A minibinder against an anti-sigma-factor antagonist

We began with an 81-residue helical minibinder, sitting with its first and fourth helices against a largely helical surface of an anti-sigma-factor antagonist from Verrucomicrobiota. Every structure and binding effect here was computed, not measured.

The target: MPSTPPVFLVNAHHEPVVVRVHGRATLHNSAPLKRFFQRLVEQGRRQFVLDFHDCTGVDSTFLGIIAGTSMQLLQAKPQGTLTLVRMNERVKELVTNLGLHKLPTVQLAKVDGYKPGAKDEVLPSEKLSEKEGARMILQAHENLVEIDASNRSKFQDVIAFLKSQTE

The starting design: SIKERIISRALLSLKNIFKYHLGYDEVAEKFESARKSGDPDEIRAAIKAAEPVLDGLSGLGKIIAKNSIQLMKLILDLIDQ

Co-folded model of the target and the binder:
């Protein structure tokens, strides 16, 4: 039973691993992507592409998950990369305002050579309890602070609130 | 001036919530303008503009709504003193 349209379509058959974002990638739907990235980096995958061609919006929780993956790739041996392609102006603004472009593992590419693949698979949706959700959101914002200290002033009250909700 | 610093920090937090967490740039700019002016009428107008957005949140978005509502209540209590 499909309850919502898919947001993340993935192809991990080759390198790079390609994730296509469709619609809005937000706190509501990013948990399966977080787990997907964690699993693949642990399995030794090092080259990832996020394709935003069909993406209409993102939030800071999604971008904090991306920051976490990017830091994991920075520490990996060999070091990995995460390439962001085909962002609209709003998504690009958020990426740069939150400092994701400053990580050496993150590349912003103008290339449109990634072709839609017939083998793209839907990441299944995942429900989190309120407490699990608060922990995910908290970690995502702590990741954003770690990559760029100026993010602390942006999110310090939300972080403090989320800590109170998870303890 | 402690009161004014608390109000200013709460307004900044609301601006950043609406800009980065919720993606409502017009509401975020109302909070930033109110923060710069310190005008209680501007602050109340920004809060009024924010309420429908927060009321429309569901699921995990309600966690963020709770935080925003607490900040707005704090601001309104301090303005009324």
């Amino acid at each position: 039973m499909p309850s919502t349209p898919p947001v993340f379509l993935v192809n991990a058959h080759h390198e790079p691993v390609v994730v296509r974002v469709h619609g809005r990638a937000t706190l509501h739907n990013s948990a399966p992507l977080k787990r997907f990235f964690q699993r693949l980096v642990e399995q030794g995958r090092r080259q990832f592409v996020l394709d935003f061609h069909d993406c209409t919006g993102v939030d800071s929780t999604f971008l904090g998950i991306i920051a976490g993956t990017s830091m994991q790739l920075l520490q990996a041996k060999p070091q990995g990369t995460l390439t962001l392609v085909r962002m609209n102006e709003r998504v690009k603004e958020l990426v740069t305002n939150l400092g994701l472009h400053k990580l050496p593992t993150v590349q912003l590419a103008k290339v449109d050579g990634y072709k839609p693949g017939a083998k793209d698979e839907v990441l299944p949706s995942e429900k989190l309890s309120e407490k699990e959700g608060a922990r995910m959101i908290l970690q995502a914002h702590e990741n954003l602070v770690e990559i760029d200290a100026s993010n602390r002033s942006k999110f310090q009250d939300v972080i403090a609130f989320l800590k109170s909700q998870t303890e | 001036s402690i009161k004014e610093r608390i109000i200013s920090r709460a307004l900044l937090s609301l601006k950043n919530i609406f800009k980065y967490h919720l993606g409502y740039d017009e509401v975020a700019e109302k909070f930033e303008s109110a923060r710069k002016s310190g005008d209680p009428d501007e602050i109340r107008a920004a809060i009024k503009a924010a309420e429908p957005v927060l009321d429309g949140l569901s699921g995990l978005g309600k966690i963020i709504a709770k935080n925003s509502i607490q900040l707005m209540k704090l601001i309104l209590d301090l303005i009324d003193q």

On the binder's first helix, Y20 lay among the target's L94, N97, L98, K154 and F155, while R9 and S13 engaged the target's D157. From the second helix, D25 paired with the target's R90. On the fourth, L60 met the target's L27 and G133, and K66, N67 and Q70 gathered around its F161. Each mutant was built on the best design so far, the reference, and compared with it. Swaps always refer to the binder.

Carrying I17L, the binder was predicted to be far weaker than the reference. On the first helix, I17 had rested against the target's V158, and leucine made no lasting contact. The two are equally greasy, so the position of the branch probably mattered.

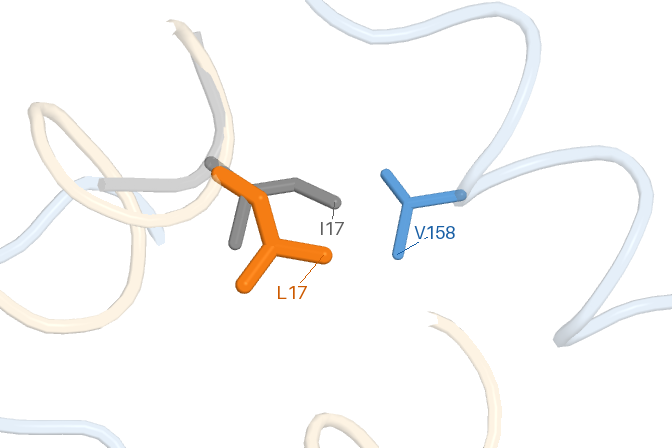
I17L beside the target's V158, with the old side chain gray, the new one orange and target residues blue. Each close-up shows one of several predicted models, with close polar atoms joined by dashes; the description keeps to bonds found in a majority of the models.

Taken alone, N16E was predicted to bind much less tightly. Glutamate lay against the target's K154, as asparagine had, but gained no salt bridge, and the binder's K66 lost its bridge to the target's E130. An acid beside a lysine was evidently no guarantee of pairing.

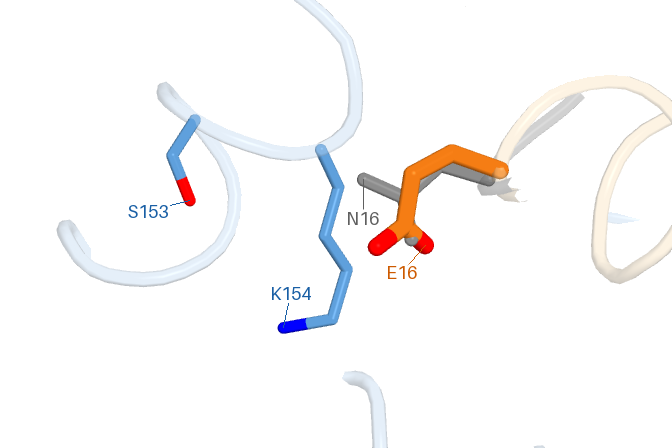
N16E with the target's S153 and K154.

Introducing G59P was expected to lower binding sharply. This loop glycine, just before the fourth helix, had no steady target contact, and the mutant could not be placed reliably. Proline may have forbidden a backbone shape the loop needed.

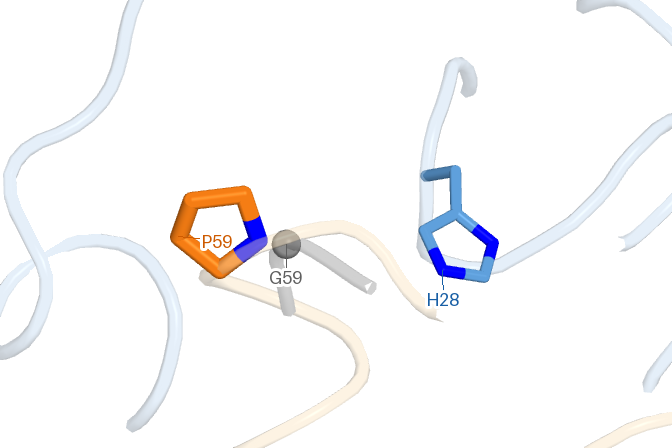
G59P near the target's H28.

Next, R9I with L60T, versus the reference: far weaker predicted binding. R9 had lain against the target's Q156 and paired with D157, while L60 had covered its L27 and G133. One swap removed a charge and the other shortened a greasy side chain, but with no trustworthy pose, neither could be singled out.

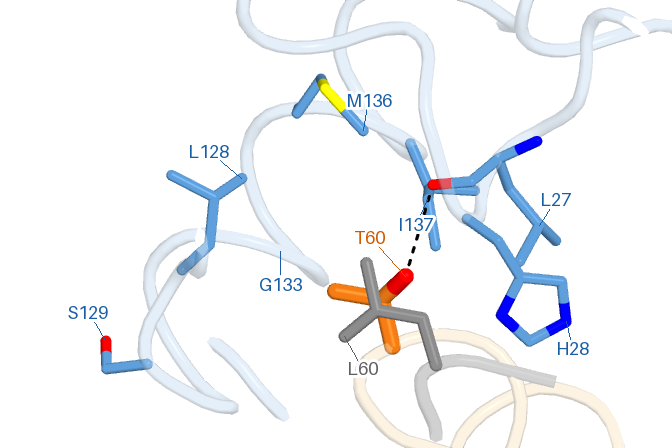
L60T amid the target's L27, H28, G133, M136 and I137.

With G23E and L60Q, the binder was modelled as much weaker. Loop residue 23 went from grazing the target's R90 to bridging its R24 and hydrogen bonding to the V58 backbone. Q60, however, kept only the target's G133 and let go of L27. The binder's K66 traded the target's E130 for Q165, and K19 lost a backbone hydrogen bond with the target's R90. The new polar contacts apparently did not repay the losses.

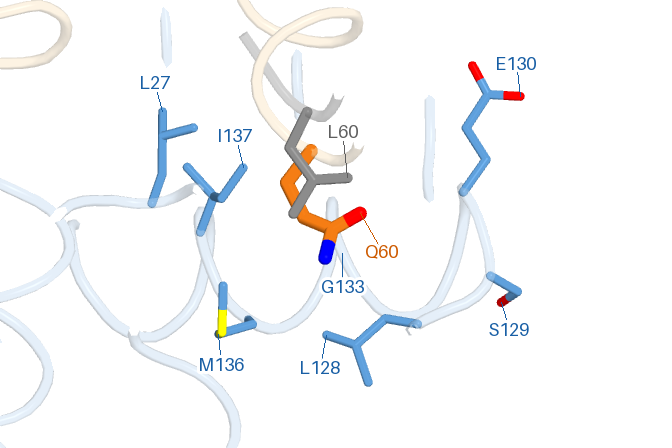
L60Q with the target's L27, E130, G133 and I137.

On its own, N16Y was predicted to bind more tightly. Asparagine had touched only the target's K154, whereas tyrosine also reached S153, plausibly because a broad ring covers more surface. The binder's K19 lost its backbone bond with the target's R90, but this mutant became the reference.

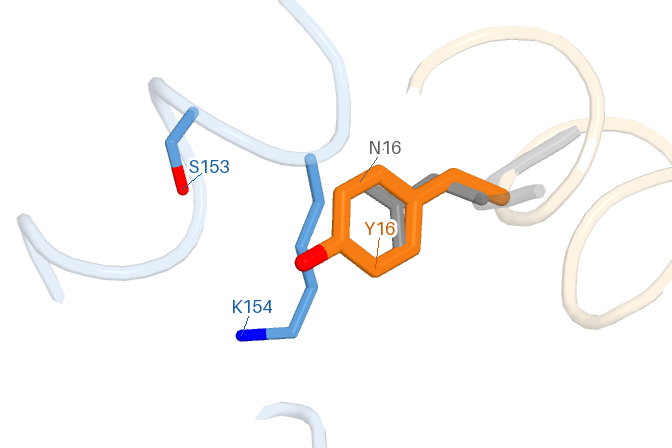
N16Y with the target's S153 and K154.

Introducing Q70N and L71F on the fourth helix greatly lowered predicted binding. The shorter N70 no longer reached the target's F161, and residue 71 made no steady contact before or after. Farther off, the binder's L60 left the target's L27 and G133, and D25 came near the like-charged E93 of the target. That suggested a shifted binder, although either swap could have caused it.

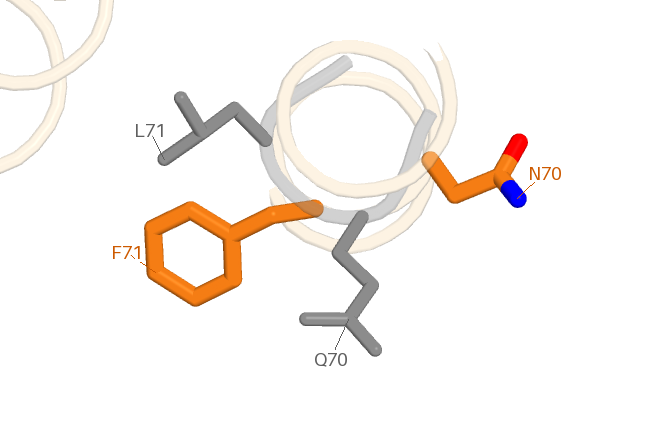
Q70N and L71F, with the old binder laid onto the new pose and no target residue near enough to draw.

Then L60P against the reference: the mutant was predicted to bind more weakly. Proline retained the target's L27 and G133, and the binder gained backbone hydrogen bonds with the target's R24 and H28, but its Q70 came off the target's F161. The local contacts did not explain the decline.

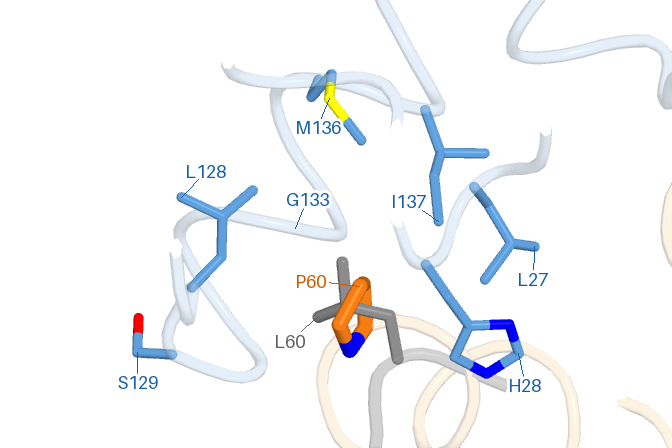
L60P with the target's L27, H28, G133 and I137.

Carrying K62R, the binder was expected to be about as strong as the reference. Neither side chain at this fourth-helix position held on to the target, and the charge was unchanged. The swap was not kept.

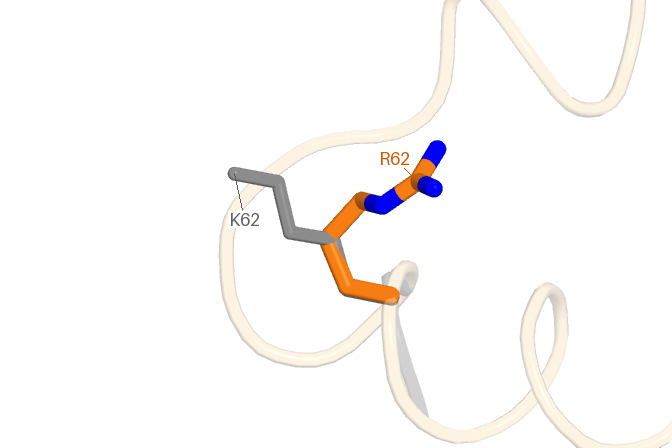
K62R, with no target residue close enough to show.

Taken alone, Y20H was computed to bind far less tightly. Histidine preserved the backbone hydrogen bonds with the target's S60 and still touched L98 and F155, but lost L94 and K154. The smaller, more polar ring presumably left this largely hydrophobic pocket underfilled.

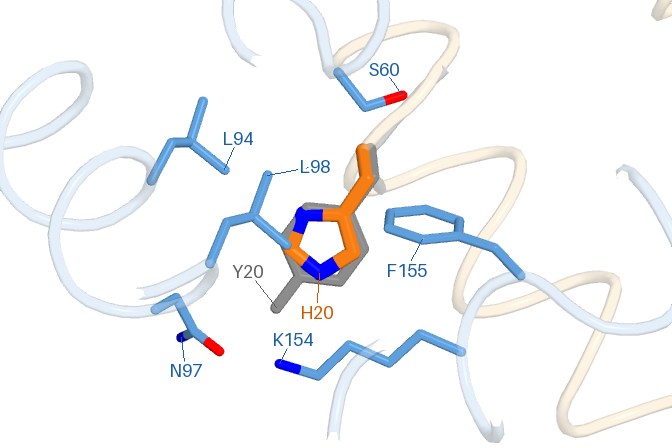
Y20H among the target's S60, L94, N97, L98, K154 and F155.

Introducing Y16L with G61T was expected to cut binding steeply. Leucine held the target's K154 but gave up S153. On the fourth helix, threonine pressed against the target's L27, which glycine had only brushed, and Q70 lost the target's F161. Losing the ring, crowding that spot, or both could have been responsible.

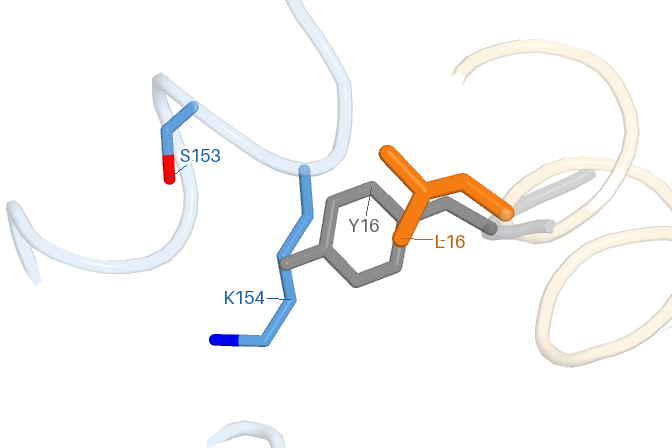
Y16L with the target's S153 and K154.

Now E51R with N67F, versus the reference: tighter predicted binding. Residue 51, on the third helix, had no steady target contact in either form. N67 had touched only the target's F161, while phenylalanine spread across D157, V158 and F161. A ring suits that mostly greasy patch and was the likelier contributor, though it was never tested alone. Both swaps entered the reference, despite Q70 slipping off the target's F161.

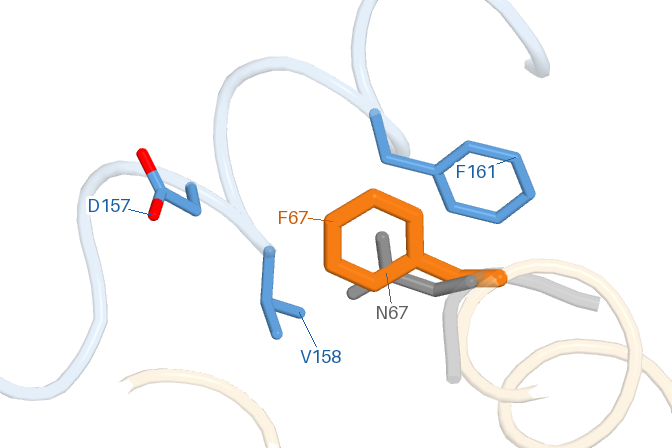
N67F against the target's D157, V158 and F161.

Carrying L60P on this newer reference, the binder was predicted to be about as strong as before. Proline again kept the target's L27 and G133, and now the binder's I63 and I64 settled against the target's F161 and I137. Those contacts may have offset a cost, so the same swap seemed to depend on its surroundings. Leucine stayed.

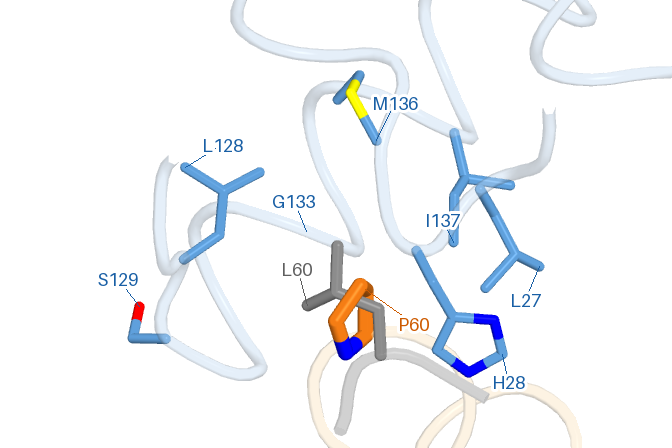
L60P in the newer reference, with the target's L27, H28, G133 and I137.

With R9Q and K66H together, the mutant was predicted to bind less tightly. Residue 9's salt bridge to the target's D157 became a neutral hydrogen bond. H66 still lay on the target's F161 but lacked lysine's hydrogen bond to Q165. Both swaps shortened a long, positive side chain, and either might have carried the cost.

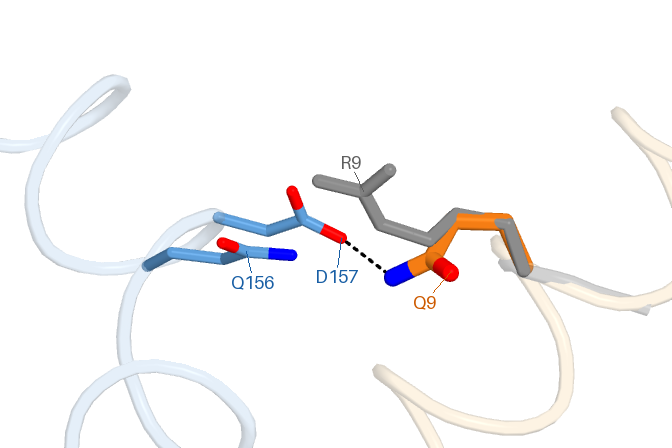
R9Q with the target's Q156 and D157.

Introducing H21I and G61A raised predicted binding. On the first helix, isoleucine gave up histidine's hydrogen bond to the target's H141 but kept contact with H141, F155 and V158, a setting that plausibly suits a nonpolar side chain. Alanine, like glycine, only skimmed the target's L27 and H28, and may have steadied its helix. The binder's Y20 gained a hydrogen bond to the target's N97, while I17 came off the target's V158. The pair shared the credit and became the reference.

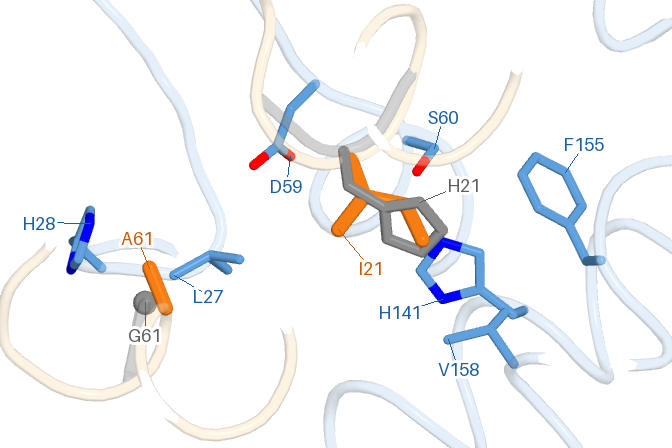
H21I and G61A with the target's L27, H28, H141, F155 and V158.

So, D25P with I64L against that reference: about the same predicted binding. Proline gave up the salt bridge to the target's R90, and residue 64 still only grazed the target's I137 and V158. The binder's Y20 lost the target's N97, but K19 no longer sat near the like-charged R90, which perhaps compensated. Neither swap was kept.

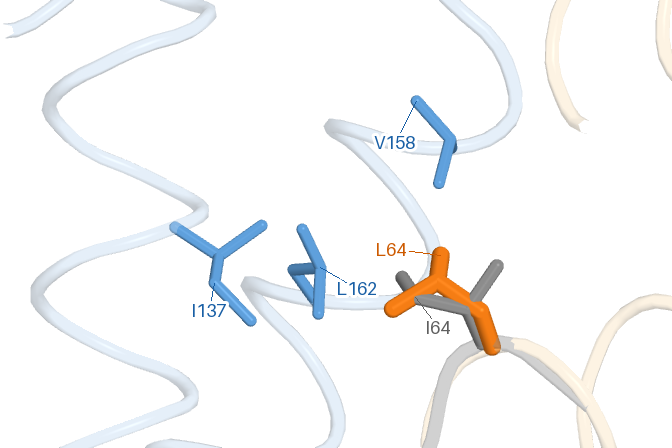
I64L near the target's I137, V158 and L162.

Carrying Y16N and K19Y, the binder was modelled as roughly equal to the reference. Residue 16 touched the target's K154 either way. Y19 replaced an awkwardly placed positive charge, hydrogen bonding to the target's R90 and E93 and lying against R90 and L94. Against that, the binder's Y20 lost its bond to the target's N97, and L60 left the target's L27. Gains at 19 may have balanced undoing N16Y, and the reference stood.

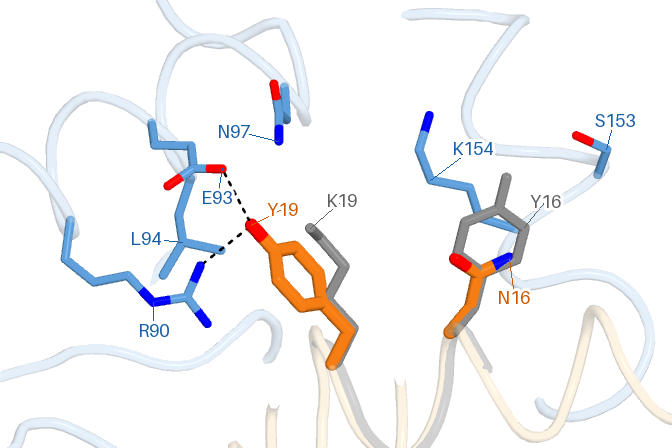
K19Y and Y16N with the target's R90, E93, L94, N97, S153 and K154.

The best design therefore carried N16Y, H21I, E51R, G61A and N67F. It was predicted to bind far better than the start, with a confidently modelled interface.

The final design: SIKERIISRALLSLKYIFKYILGYDEVAEKFESARKSGDPDEIRAAIKAARPVLDGLSGLAKIIAKFSIQLMKLILDLIDQ

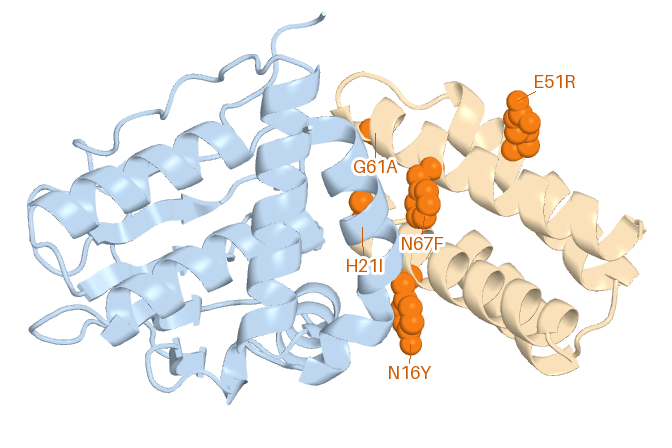
The final complex, with the target pale blue, the binder pale orange and side chains changed from the start as orange spheres.

What did this target want? On the binder's first helix, the predictions favored a large aromatic at 20, filling the pocket by the target's L94, L98 and F155, and tyrosine at 16 against the target's K154. They preferred isoleucine to leucine at 17, although that contact later faded. With weaker evidence, from paired swaps, they favored arginine at 9 for the target's D157 and isoleucine at 21 by its F155 and V158.

On the fourth helix, again largely from paired swaps, they favored a nonpolar residue at 60 by the target's L27, a small one at 61, lysine at 66 for the target's Q165, and phenylalanine at 67 over its V158 and F161. They argued against acid at 16, histidine at 20 and proline at 59 and, less certainly, against polar side chains at 60 or extra bulk at 61.